# Reshaping a minibinder against a Flavobacteriaceae lipocalin

We start with a helical minibinder of 86 residues, modelled against a lipocalin family protein from Flavobacteriaceae.

Here is the starting design: SEEEIERMLKALRKIADEFLKGLSDLTRKEIHKILFEEMKDLIPKRLAHYLIVQFILALFDPNASPEEKEKTIEKVENIAKKAALN

And here is the target: MRKTFTYFFALFFLFISCSTDSETPEENPEDTVSLIGTWYFILYLDDEGEEPATECDGKDYLTFKEDGSFDYGYHYIVGQECENTGGNQTGAWSYITDKVIELDYGNNDTYEVPFSIEDNVLTLTLDEGEGEYQEKYEKEE

The binder's third helix lies across target strands rich in tyrosine, its second helix meets acidic loops, and its fourth touches target Y76. Residues belong to the binder unless I assign them to the target. Every structure here is predicted, and every effect comes from comparing computed interfaces, with nothing measured.

## The helices facing the target

Our first mutant changes H to F at position 32 and Y to F at 50. H32 rests against target E128, and Y50 lies on target Y74 while hydrogen bonding to target T85. With these edits, the binder is predicted to hold the target less firmly. F32 adds contact with target E130, but F50 keeps only target Y74, so the missing hydroxyl may matter.

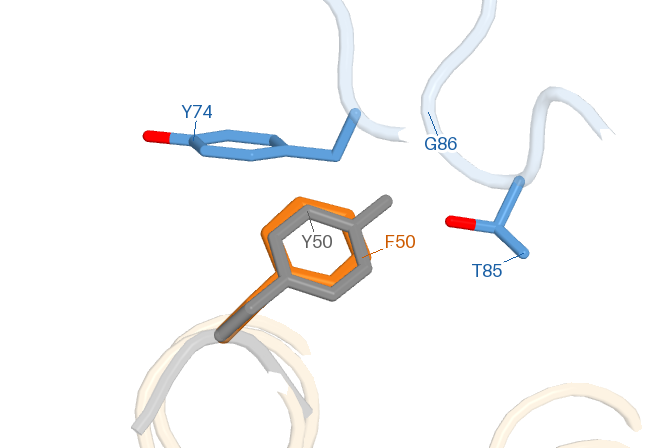
Y to F at position 50, with the old side chain gray, the new one orange, and target Y74, T85 and G86 blue. Dashes in these pictures mark polar contacts in a single prediction; only those that persist from model to model count as bonds in the text.

Next come F to K at position 36, R to P at 46 and K to V at 75. F36 touches target E130, R46 forms salt bridges with target D60 and E135, and K75 grazes target G86. The predicted effect on binding is severely detrimental. No reliable pose emerges, though proline could plausibly disturb the third helix.

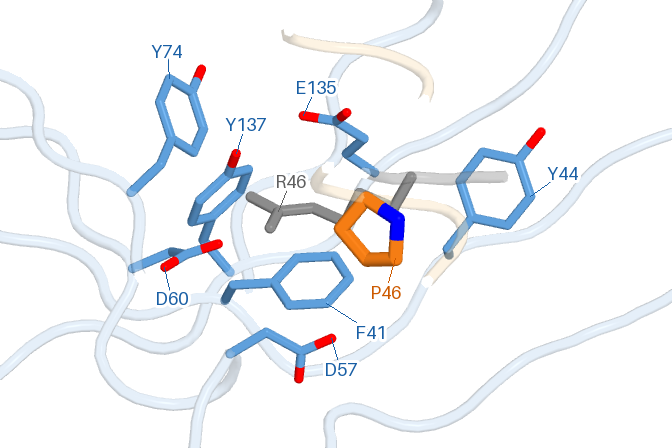
R to P at position 46, among target F41, D60, Y74 and E135.

Now take I to R at position 56 and L to M at 57. I56 has no steady partner, while L57 contacts target Y105, N107 and D109. This mutant is a tighter predicted binder than the parent sequence, our best design so far, and takes its place. R56 bridges target D109 and E128 and hydrogen bonds to target Y111, while M57 keeps target Y105. Pairing a positive charge with those acids is the likely gain.

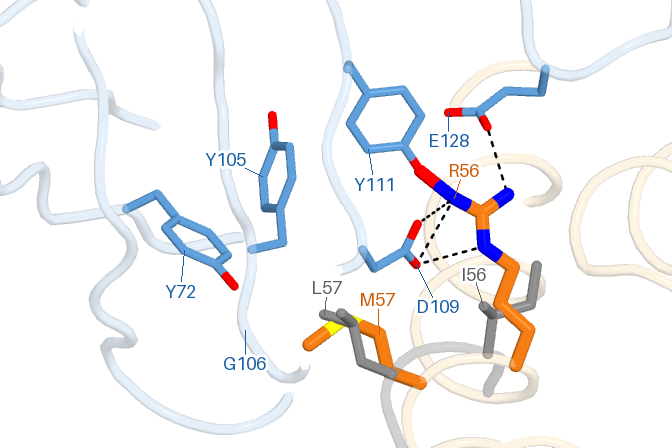
I to R at position 56 and L to M at 57, near target Y105, D109, Y111 and E128.

We then try F to K at position 36, beside target E130, and Y to H at 50, beside target Y74 and T85. Under these edits, the modelled interface becomes weaker. K36 still touches target E130, but H50 loses target T85 and the binder shifts. Histidine may be too short to replace tyrosine here.

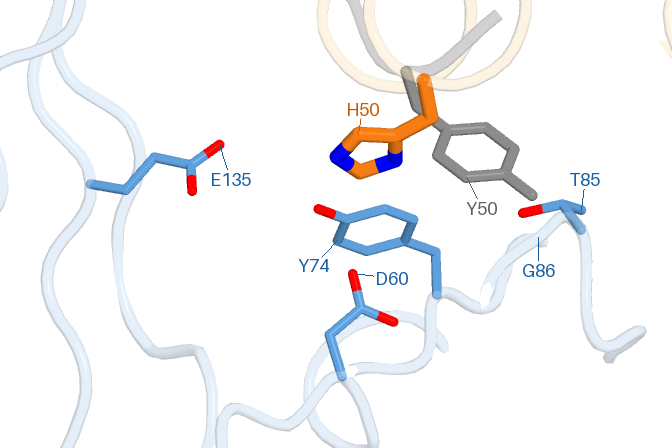
Y to H at position 50, near target Y74 and T85.

Consider F to L at position 36, R to N at 46 and K to A at 75. F36 meets target E130, R46 sits among target aromatics and acids, and K75 brushes target T85 and G86. The outcome for predicted engagement is a large loss. L36 keeps its neighbor, A75 has none, and N46 retains only target F41 and a hydrogen bond to target D60. Asparagine probably fills this site poorly.

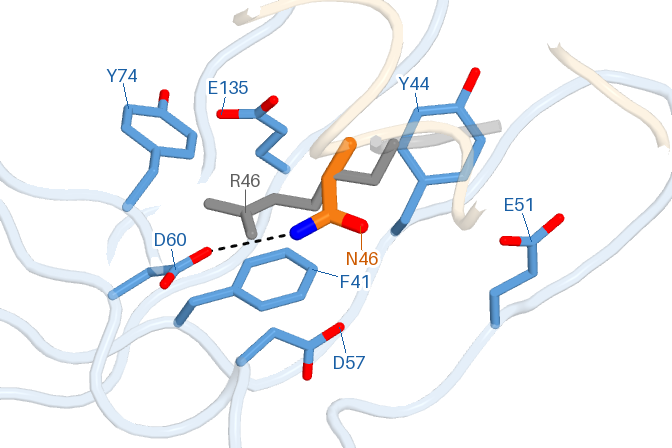
R to N at position 46, among target F41, D60, Y74 and E135.

## The second helix and the binder's loops

Here we change F to K at position 36, P to L at 44 and D to Y at 61. F36 leans on target E130, while P44 and D61 only skim target E51 and N107, respectively. With these edits, the binder is expected to hold far less firmly. Its placement is too uncertain for contacts to explain why.

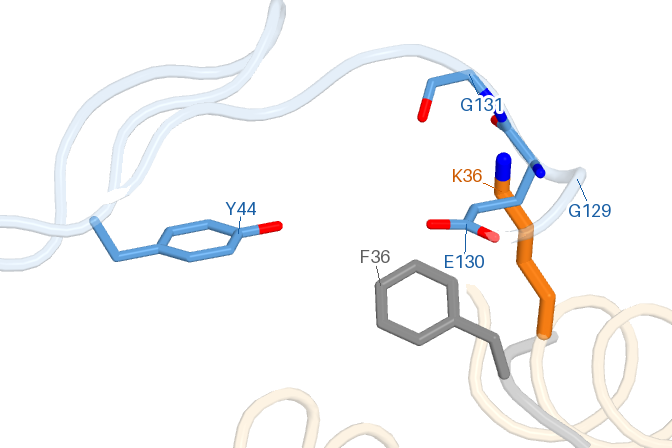
F to K at position 36, laid onto the earlier design's pose near target G129 and E130.

The next mutant has H to Y at position 32 and K to Y at 33. H32 contacts target E128, and K33 just reaches target G129. The computed effect on binding is detrimental. The tyrosines meet target E128 and E130, but K45 loses a backbone hydrogen bond to target E51. Perhaps the added bulk nudges the third helix.

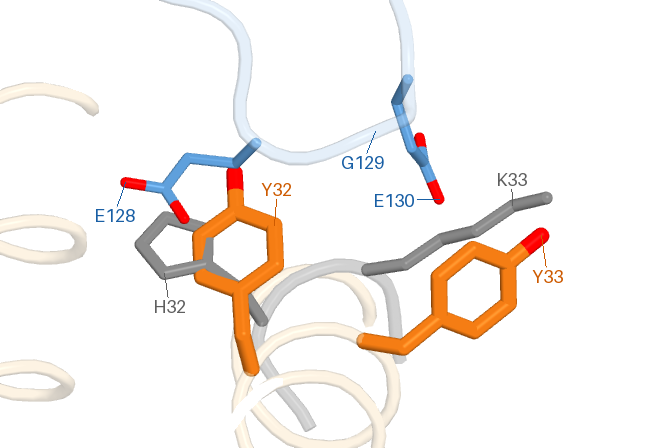
H to Y at position 32 and K to Y at 33, beside target E128, G129 and E130.

## The center of the interface and its flanks

Now we evaluate R to Y at position 28, R to I at 46 and M to L at 57. R28 pairs with target D109, R46 with target D60 and E135, and M57 rests on target Y105. The result is a tighter predicted binder and becomes the parent sequence. Y28 makes only glancing contact, I46 fits against target F41, Y74 and E135, and L57 regains a backbone hydrogen bond to target N107. Better packing apparently offsets the lost salt bridges.

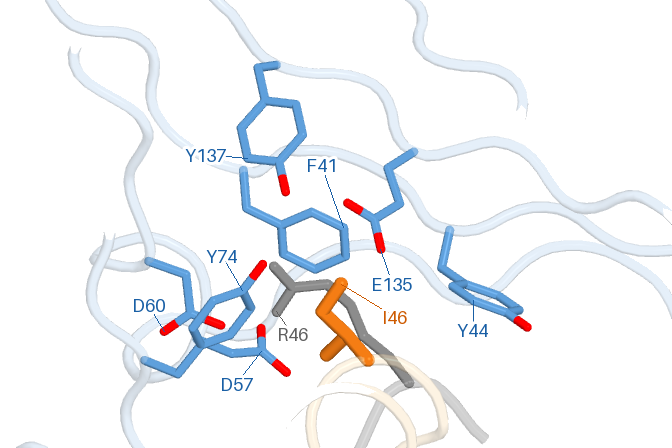
R to I at position 46, among target F41, Y74 and E135.

Next are F to A at position 60 and K to R at 75. F60 grazes target N107, and K75 hydrogen bonds to the backbone of target G86. The modelled interface becomes neither appreciably stronger nor weaker, so the parent sequence stays. A60 and R75 only brush target N107 and T85, respectively, suggesting that both positions are peripheral.

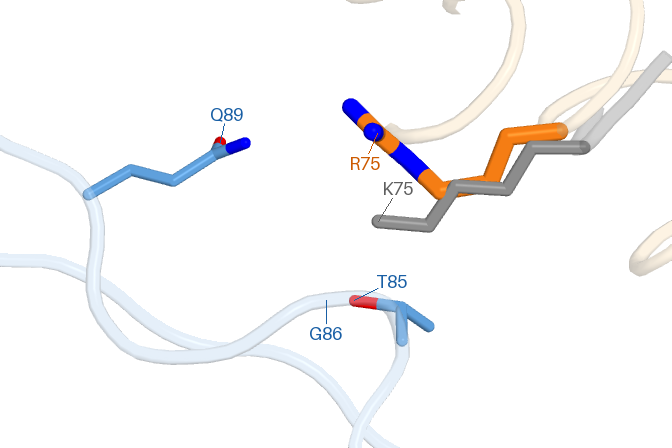
K to R at position 75, near target T85, G86 and Q89.

Take Y to D at position 50, F to M at 60 and A to K at 83. Y50 contacts target Y72, Y74 and T85, while F60 skims target N107 and A83 skims target Y76. For predicted engagement, the outcome is a large loss. M60 and K83 make little or no contact, and D50 sits close to target D60, where like charges probably repel.

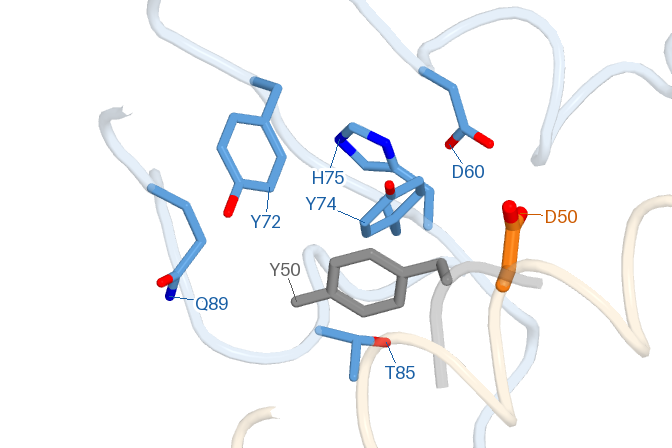
Y to D at position 50, near target D60, Y72, Y74 and T85.

We turn to Y to L at position 28, I to T at 46 and H to Y at 49. Y28 grazes target D109 and Y111, I46 meets target F41, Y74 and E135, and H49 lies against target Y44 and Y133. With these edits, the predicted hold is far less firm. There is no dependable pose to inspect, but threonine may offer too little packing, or tyrosine too much bulk.

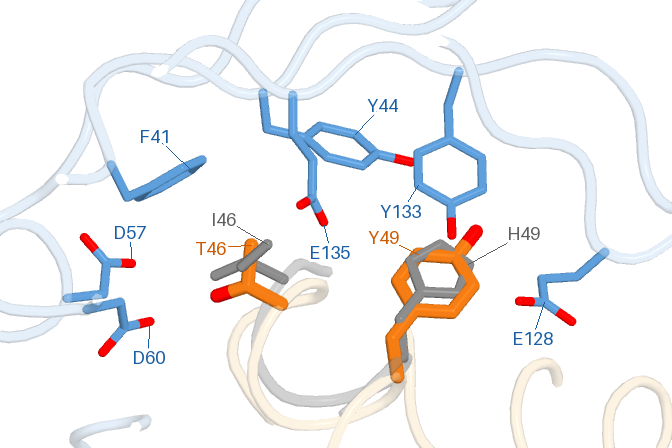
I to T at position 46 and H to Y at 49, near target F41, Y44 and Y133.

Another mutant carries Y to Q at position 28, I to H at 46 and L to M at 57. Y28 and I46 start with those same neighbors, and L57 lines the target loop around Y105. The predicted effect on binding is favorable, and all three edits carry forward. Q28 hardly touches the target, and M57 stays on its loop. H46 keeps isoleucine's contacts and adds hydrogen bonds to target D60 and Y137, so a polar ring seems to suit this aromatic, acidic site.

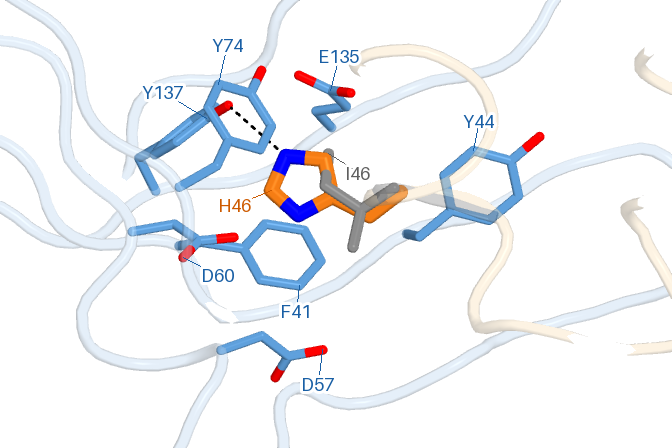
I to H at position 46, among target F41, D60, Y74 and Y137.

## Along the target's acidic loops

Now come K to E at position 33, K to Y at 45 and R to M at 56. K33 brushes target E130, K45 bridges target D46 and E48, and R56 bridges target D109 and E128. This is a far looser predicted binder than the parent sequence. It has no trustworthy pose, plausibly because three positive charges facing an acidic surface are gone and a negative one is added.

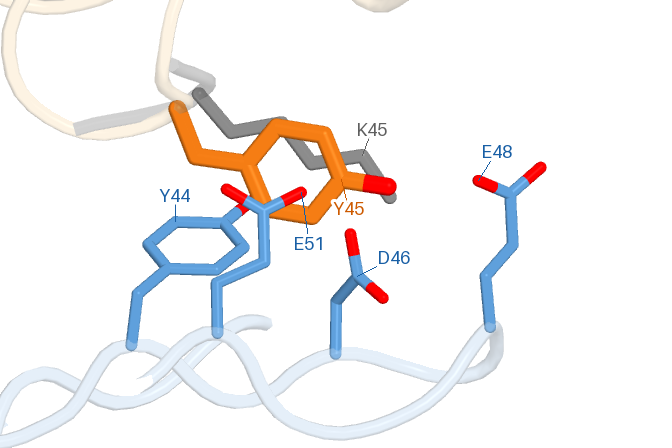
K to Y at position 45, laid onto the earlier design's pose near target Y44, D46, E48 and E51.

Consider H to R at position 49, M to K at 57 and N to Q at 86. H49 hydrogen bonds to target Y44, M57 covers target Y105 through N107, and N86 meets target I77 and G79. Under these edits, the modelled interface becomes much weaker. Yet R49 keeps that hydrogen bond and gains a salt bridge to target E130, and Q86 still touches target I77. K57 leaves target Y105 for target D109, so lost packing may contribute.

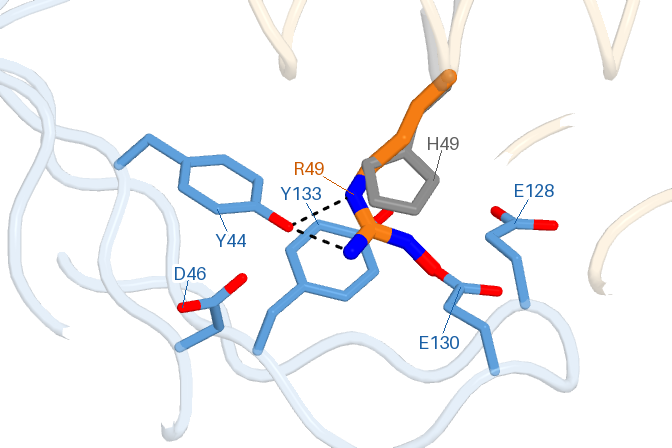
H to R at position 49, near target Y44, E130 and Y133.

We also try R to I at position 56 and M to L at 57. R56 engages target D109, Y111 and E128, while M57 lies along target Y105 through N107. The outcome for predicted engagement is a loss. L57 keeps most of that packing, but I56 finds no lasting partner, which points to the missing arginine without isolating it.

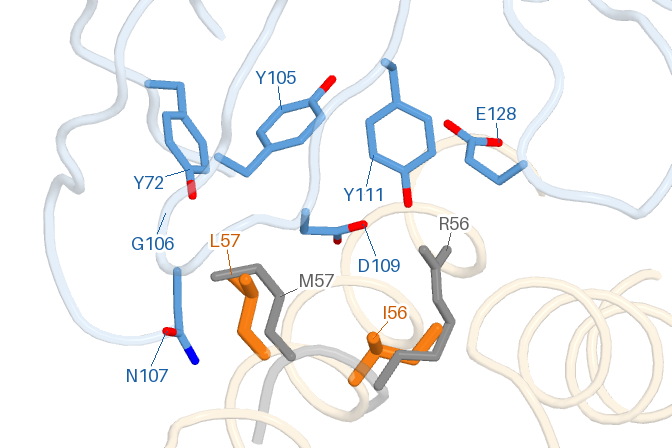
R to I at position 56 and M to L at 57, near target Y105, D109, Y111 and E128.

Now take H to F at position 49 and N to S at 86. H49 hydrogen bonds to target Y44, and N86 to the backbone of target G79. With these edits, the binder is predicted to hold much less firmly. F49 touches target E128 and Y133 but loses target Y44, while S86 bonds to the backbone of target I77 instead. Either rearrangement could be responsible.

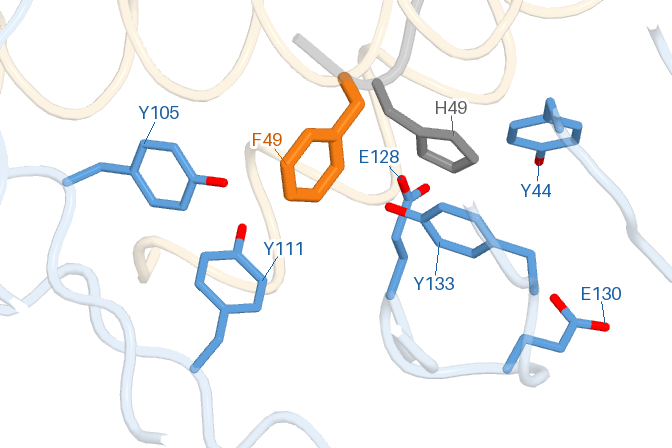
H to F at position 49, near target Y44, E128 and Y133.

## The whole interface

The best design carries R to Q at position 28, R to H at 46, I to R at 56 and L to M at 57. Its interface is confidently modelled, and its predicted binding is far better than the starting design's.

Here is its sequence: SEEEIERMLKALRKIADEFLKGLSDLTQKEIHKILFEEMKDLIPKHLAHYLIVQFRMALFDPNASPEEKEKTIEKVENIAKKAALN

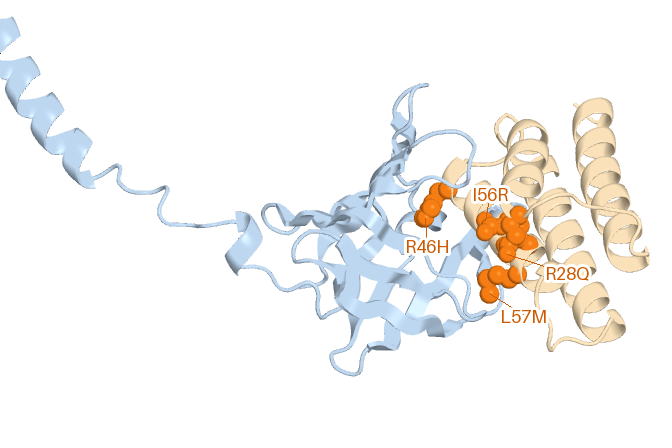
The final complex, with the target pale blue, the binder pale orange and side chains that differ from the start as orange spheres.

So what does this target want? Because the edits come in groups, single-position preferences are inferences. The predictions favor a third helix that carries the interface, with positive K45 and R56 facing the target's acidic loops. Between them, they favor histidine at 46 for packing and hydrogen bonds, though isoleucine and arginine also fit. They favor histidine at 49 against target Y44, tyrosine at 50 reaching target T85, and methionine or leucine at 57 against target Y105. Positions 28, 60 and 75 look more forgiving.

The predictions argue against proline or small polar residues at 46, an acid at 50, lysine at 57, replacing H49, and removing the positive charges that meet the target's acids.